# A nanobody against FolC

The target is the FolC bifunctional protein of Blattabacterium sp., possibly just one domain of it. The site spans two helical stretches, a strand and neighbouring loops.

Target sequence: MVNKQLKKESYEKLHLVLGFVREKKVDKLLKHFPVESFYYFCQPNIDRKYSIYDLIILINKLFKNRDRINFYPSVIKAFLYAKSKASKNDLILISGSTFVVSEILLYYKNFFLTFE

Starting nanobody: QVQLQESGGGLVQAGGSLRLSCAASGTINKDDLTGWYRQAPGKERELVAGITLSGTITYADSVKGRFTISRDNAKNTVYLQMNSLKPEDTAVYYCAVIRPGYGYGGGSAYYWGQGTQVTVSS

The predicted pose of the binder on its target:
């Protein structure tokens, strides 16, 4: 589903904000993303997170060129850095775990509580 | 910046032990992973073990139960105790610091030592 969605989108560069729970088959998931993408690995703030330190081990086995790969202990810091690097024609995809998406949505919810 | 100096490599028979040391100069941040990569001839460099200032530890599956990483914070030094060595462990071992990104102000950074040869003869 995600790979098919990406093929439909028109974009110059893809920025992937990815964090996982411990049970996720990360190597299987990563096969569906373009190798040349920009990767911003993080860890959700939950007990069963896949820690960035265990991800570093795995990612070093999977990727030969690490120039486009970054690691962040914080979901929000990873997201903000991805935003700072993306141009207007780039795509930012937030995935890997619903907890990652939820942290970002909660971060923005604080900006919208005063409206509507 | 971080500068790294390895020591402790050498030649050892299979089943033997070696202890690698990595002294760091400069500041190690709390979330930095200090550890050891190895690269055998014709192979990709792989991270085999890492430790943070707070003592969070990770190992590659290929070395679990045989290698032990530890840290002396007073000396800013990380050790890799390598037991039950196999010919497959033969490689250049590089100390490395992997500094995670902190959002605004930068991405991840890698700092490397010069490497030390470990040779395990059968």

Every structure and binding effect here is a prediction model's plausible guess, and none is measured. Residues are numbered sequentially along each chain, without an antibody numbering scheme. Each mutant is built on the best design so far, the baseline, and compared with it.

## The strand and the Tyr53 helix

Problem: CDR3's Ser108 packs on target Asn70 and hydrogen-bonds to it and to the Phe71 backbone. What happens on changing serine 108 to threonine?

Solution: The mutation is predicted to be advantageous and joins the baseline. Both hydrogen bonds persist, though the packing goes. Threonine keeps a hydroxyl, and its branching may steady the extended backbone.

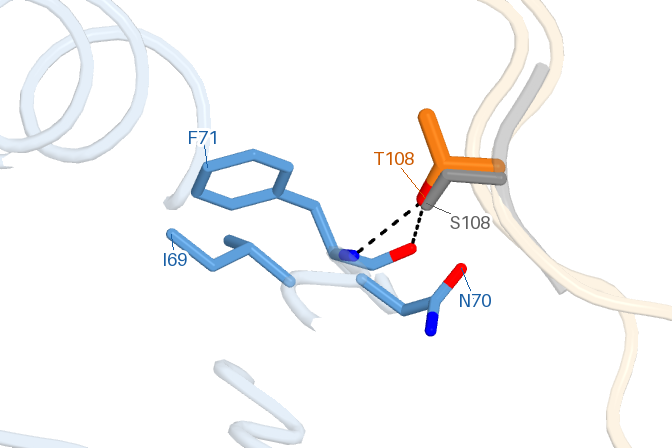
Serine 108 to threonine near target Asn70 and Phe71, with the old side chain gray, the new one orange and target residues blue. Dashes in these pictures mark polar contacts in a single prediction; the description keeps to bonds found in a majority of the models.

Problem: Tyr59 in CDR2 only grazes target Ile57. How does tyrosine 59 to arginine fare?

Solution: The prediction is neutral, so the baseline stands. Arginine is just as peripheral, which probably explains the indifference, although framework Tyr37 loses contact with target Asn60.

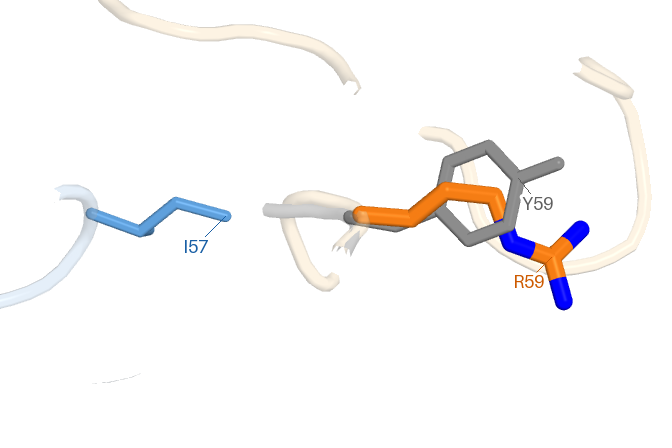
Tyrosine 59 to arginine, with target Ile57.

Problem: CDR1's Asp31 packs on target Pro73 and makes a backbone hydrogen bond to target Tyr53. What about aspartate 31 to tyrosine?

Solution: This is predicted to be severely damaging. The Pro73 contact survives, but the hydrogen bond disappears, the pose shifts, and binder Leu47 and Pro100 lose packing. The ring may fit poorly where a short acid sat.

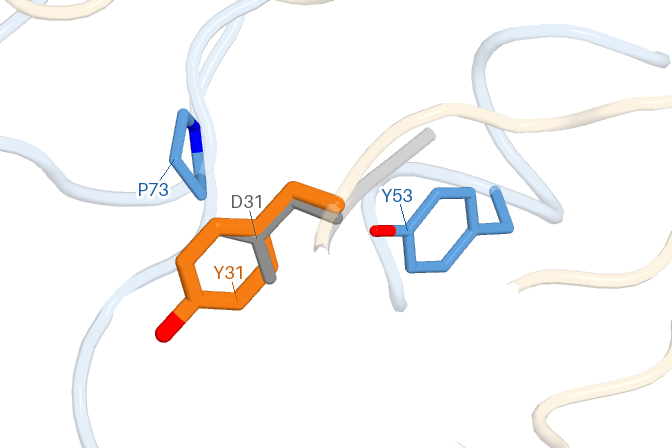
Aspartate 31 to tyrosine, with target Tyr53 and Pro73.

Problem: With Asp31 again against target Tyr53 and Pro73, what follows from aspartate 31 to tryptophan?

Solution: It is predicted to be damaging, though less so than tyrosine. Both contacts remain, while binder Pro100 trades target Ile52 for Phe71 and binder Leu33 gains target Ile56. Since the larger ring costs less, bulk alone cannot be the explanation.

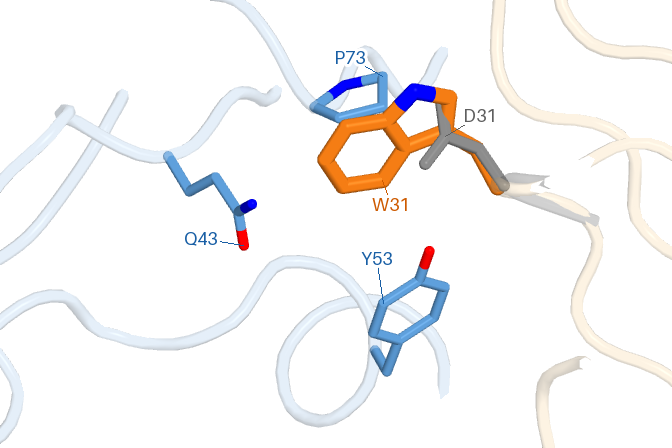
Aspartate 31 to tryptophan, with target Gln43, Tyr53 and Pro73.

Problem: Gly101 in CDR3 hydrogen-bonds to target Phe71, backbone to backbone. What does glycine 101 to leucine do?

Solution: Heavy damage is predicted, and no reliable binding pose emerges. Glycine probably permits a close approach or backbone shape that leucine cannot match.

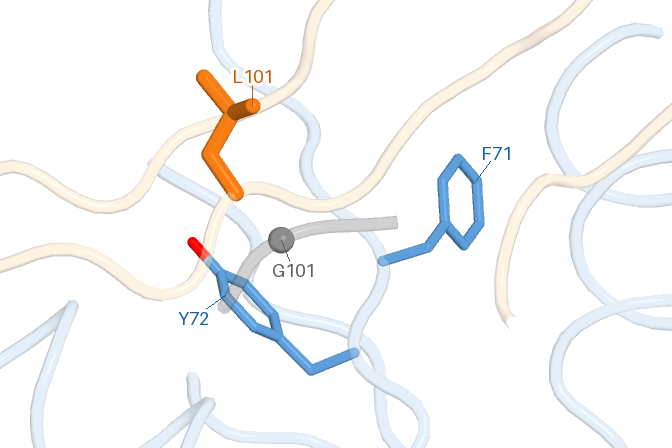
Glycine 101 to leucine, laid onto the baseline's pose, with target Phe71 and Tyr72.

Problem: CDR1's Leu33 rests on target Tyr53. What is the effect of leucine 33 to glycine?

Solution: The mutation is predicted to be very damaging, leaving the nanobody without a convincing placement. Removing the side chain likely opens a gap beside the ring and loosens the loop.

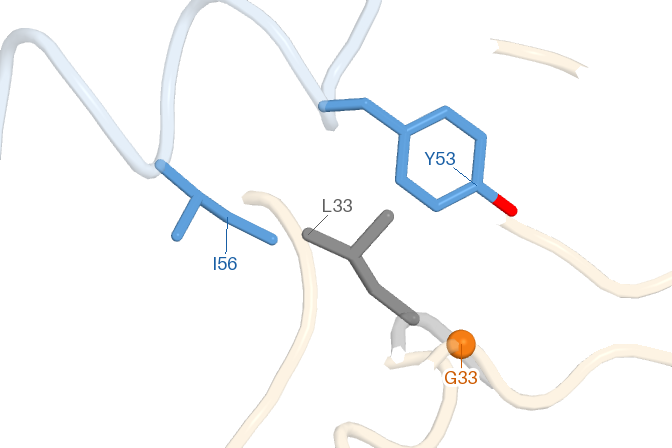
Leucine 33 to glycine, laid onto the baseline's pose, with target Tyr53 and Ile56.

Problem: Thr56 in CDR2 also leans on target Tyr53. How does threonine 56 to isoleucine compare?

Solution: It is predicted to be tolerated without gain, so threonine stays. Isoleucine packs on the same ring, suggesting that a branched side chain suffices with or without a hydroxyl.

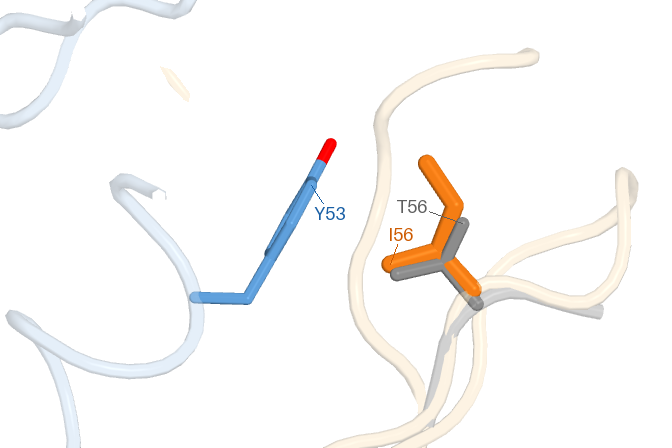
Threonine 56 to isoleucine, with target Tyr53.

## CDR3 and neighbouring CDR1

Problem: CDR3's Tyr104 packs on target Leu80. What comes of tyrosine 104 to methionine?

Solution: Predicted binding is about unchanged. Methionine only brushes target Leu80 and Tyr81, so close packing here seems to contribute little.

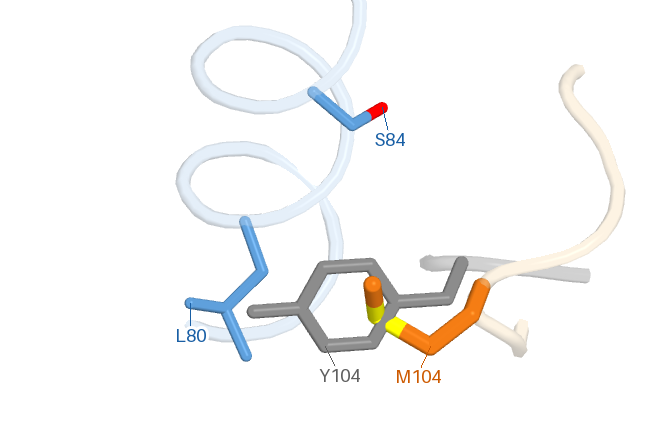
Tyrosine 104 to methionine, with target Leu80 and Ser84.

Problem: Back at binder Asp31, beside target Tyr53 and Pro73, how does aspartate 31 to isoleucine fare?

Solution: The mutant is predicted to be badly damaged. It keeps the backbone hydrogen bond but loses Pro73. All three replacements remove a charge and cost binder Pro100 its contact with target Ile52, so aspartate may help arrange the neighbouring loops.

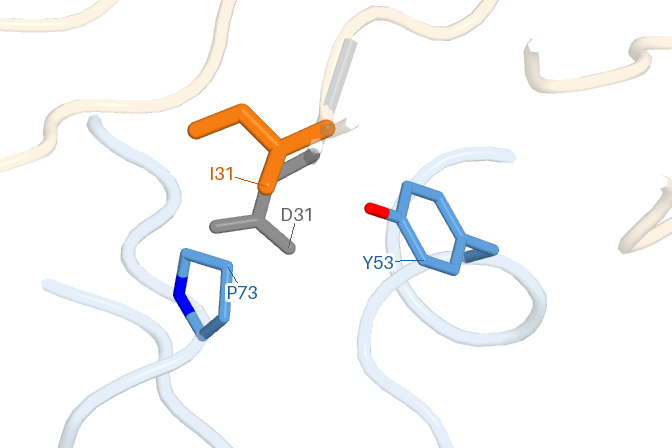
Aspartate 31 to isoleucine, with target Tyr53 and Pro73.

Problem: Binder Tyr104 still lies on target Leu80. What about tyrosine 104 to phenylalanine?

Solution: This is predicted to be tolerated, with no advantage, and tyrosine remains. The ring packs on target Leu80 and Ser84, while binder Tyr37 stops packing on target Asn60. Apparently the hydroxyl is dispensable.

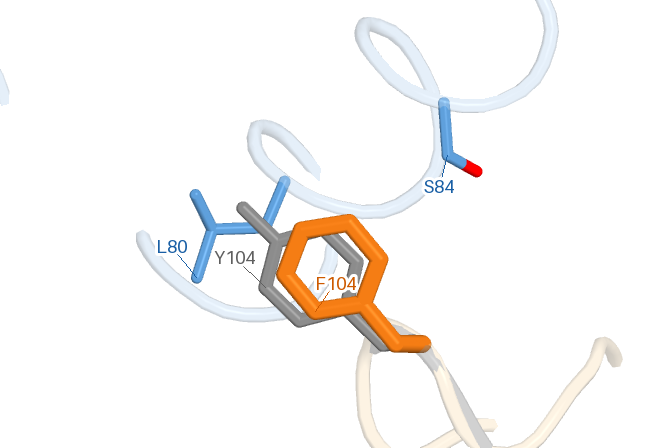
Tyrosine 104 to phenylalanine, with target Leu80 and Ser84.

Problem: Tyr102 in CDR3 makes only glancing contact with target Tyr72 and Lys77. What does tyrosine 102 to aspartate bring?

Solution: An advantage is predicted, and the baseline takes this mutation. Aspartate touches the same residues just as lightly, and packing is lost between binder Tyr37 and target Asn60, and binder Pro100 and target Pro73. The contacts do not explain the gain, though longer-range attraction to Lys77 is possible.

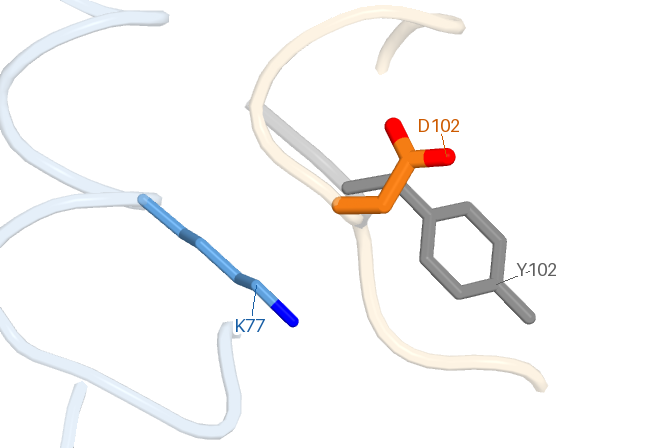
Tyrosine 102 to aspartate, with target Lys77.

Problem: Binder Leu33 sits against target Tyr53. What happens with leucine 33 to phenylalanine?

Solution: The change is predicted to be strongly damaging. The ring packs on target Ile56 and Ile57 instead. CDR3 gains contacts, but binder Asp31, Leu47 and Thr56 each lose one. A rigid ring probably cannot fit leucine's space.

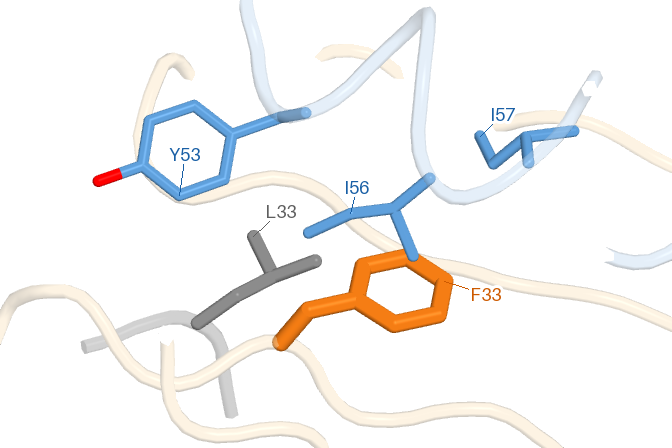
Leucine 33 to phenylalanine, with target Tyr53, Ile56 and Ile57.

Problem: CDR3's Pro100 now packs only on target Ile52. How does proline 100 to leucine fare?

Solution: Predicted to be advantageous, this mutant becomes the baseline. Leucine gives up Ile52 but reaches target Tyr53, Phe71, Tyr72 and Pro73. Its longer nonpolar side chain likely fills the aromatic-lined space between helix and strand.

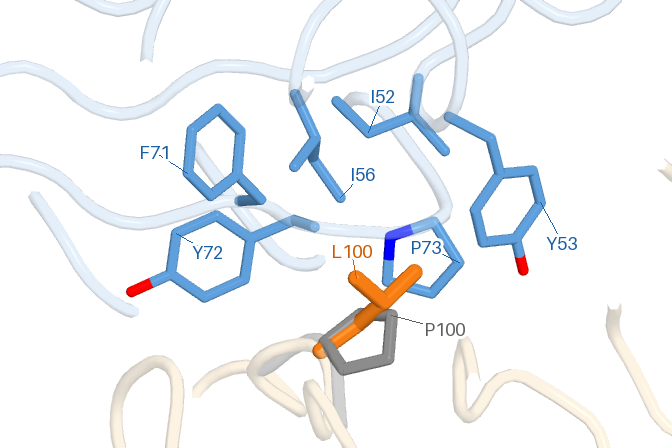
Proline 100 to leucine, with target Ile52, Tyr53, Phe71, Tyr72 and Pro73.

## The loops along the helices

Problem: Thr52 in CDR2 packs on target Tyr53. What results from threonine 52 to aspartate?

Solution: The predicted damage is large. Aspartate keeps the packing and adds a hydrogen bond to Tyr53, but binder Leu100 loses that ring. One bond may not repay the cost of partly burying a charge.

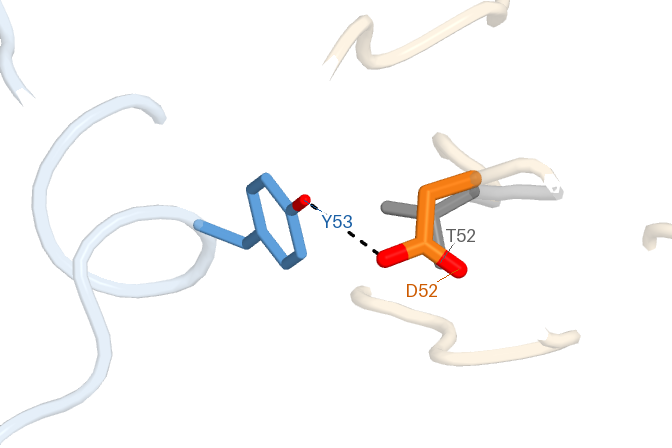
Threonine 52 to aspartate, with target Tyr53.

Problem: CDR3's Gly106 lies at the fringe of target Tyr72 and Tyr81. What about glycine 106 to glutamine?

Solution: The mutation is predicted to be tolerated but no better, so glycine stays. Glutamine skims the same residues and presumably has room to point into solvent.

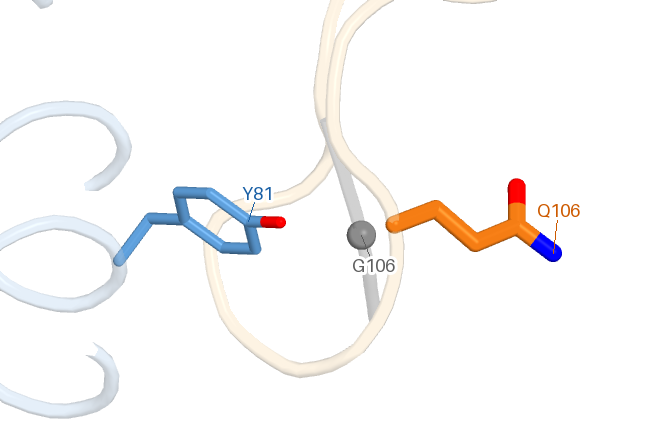
Glycine 106 to glutamine, with target Tyr81.

Problem: CDR2's Thr58 packs on target Tyr53, Asp54 and Ile57 and hydrogen-bonds to Asp54. What does threonine 58 to aspartate do?

Solution: It is predicted to be highly damaging. The pose shifts, and aspartate forms a salt bridge with target Lys49 and a hydrogen bond to target Ser51. Binder Leu47, Thr56 and Ile98 lose their packing on the helix. Repulsion from target Asp54 probably drives the move.

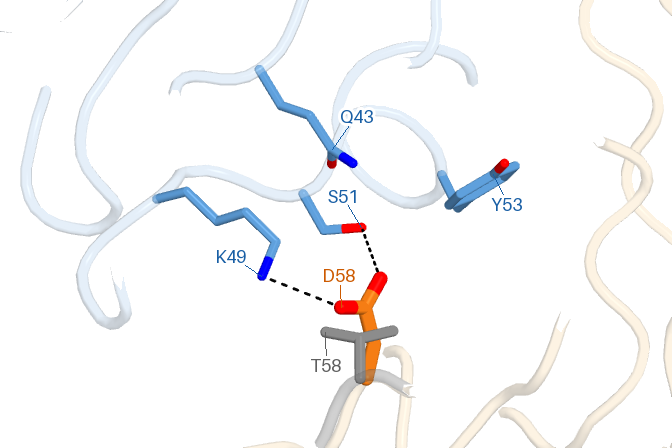
Threonine 58 to aspartate, with the old binder laid onto the new pose, near target Lys49, Ser51 and Tyr53.

Problem: Ile98 in CDR3 packs on target Ile56. What follows from isoleucine 98 to serine?

Solution: The predicted effect is damaging. Serine makes no lasting target contact, although framework Glu44 picks up target Lys64. The small polar side chain likely leaves a hydrophobic patch uncovered.

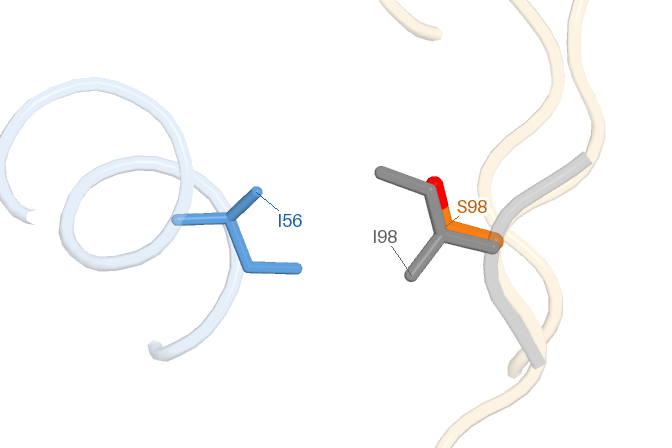
Isoleucine 98 to serine, with target Ile56.

Problem: Given binder Leu33's contact with target Tyr53, how does leucine 33 to methionine compare?

Solution: Methionine is predicted to be tolerated, and the baseline is unchanged. It packs on target Tyr53 and Ile56. Binder Glu44 gains target Lys64, while binder Tyr37 loses its hydrogen bond to target Asn60. Unlike glycine or phenylalanine, a flexible chain of roughly leucine's size seems to fit.

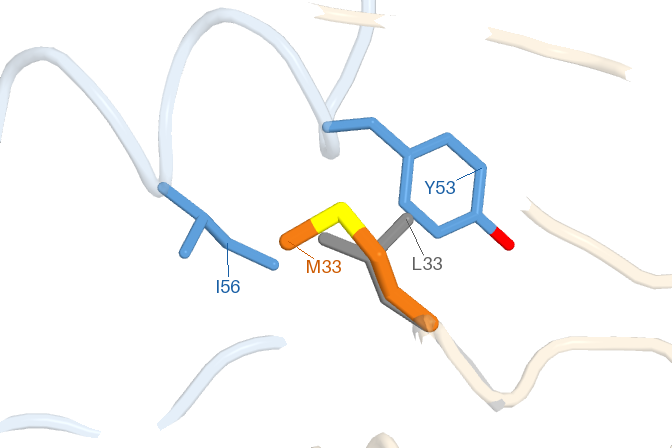
Leucine 33 to methionine, with target Tyr53 and Ile56.

## The whole interface

The best design combines serine 108 to threonine, tyrosine 102 to aspartate and proline 100 to leucine. It is predicted to bind far better than the starting nanobody, with a confidently modelled interface.

Final nanobody: QVQLQESGGGLVQAGGSLRLSCAASGTINKDDLTGWYRQAPGKERELVAGITLSGTITYADSVKGRFTISRDNAKNTVYLQMNSLKPEDTAVYYCAVIRLGDGYGGGTAYYWGQGTQVTVSS

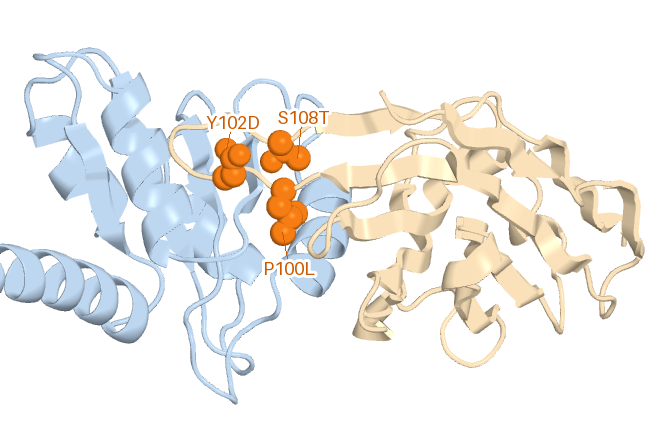
The final complex, with the target pale blue, the binder pale orange and the side chains that differ from the start as orange spheres.

The predictions favor a binder that surrounds target Tyr53 with moderately sized, uncharged side chains: leucine or methionine at binder position 33, threonine at 52, and threonine or isoleucine at 56. Binder Leu100 links that ring to target Phe71, Tyr72 and Pro73. Along the helix, they favor binder Ile98 against target Ile56, and binder Thr58 bonded to target Asp54.

At the target strand, the preference is for binder Gly101 and Thr108, which hydrogen-bond to the Phe71 backbone. Aspartate is favored at binder positions 31 and 102, for reasons less clear, while 59, 104 and 106 accept the substitutions tried.

In the binder, the predictions argue against acids at 52 and 58, large hydrophobic residues at 31, glycine or phenylalanine at 33, serine at 98 and leucine at 101. Here a new hydrogen bond or salt bridge does not appear to compensate for disturbed packing around target Tyr53.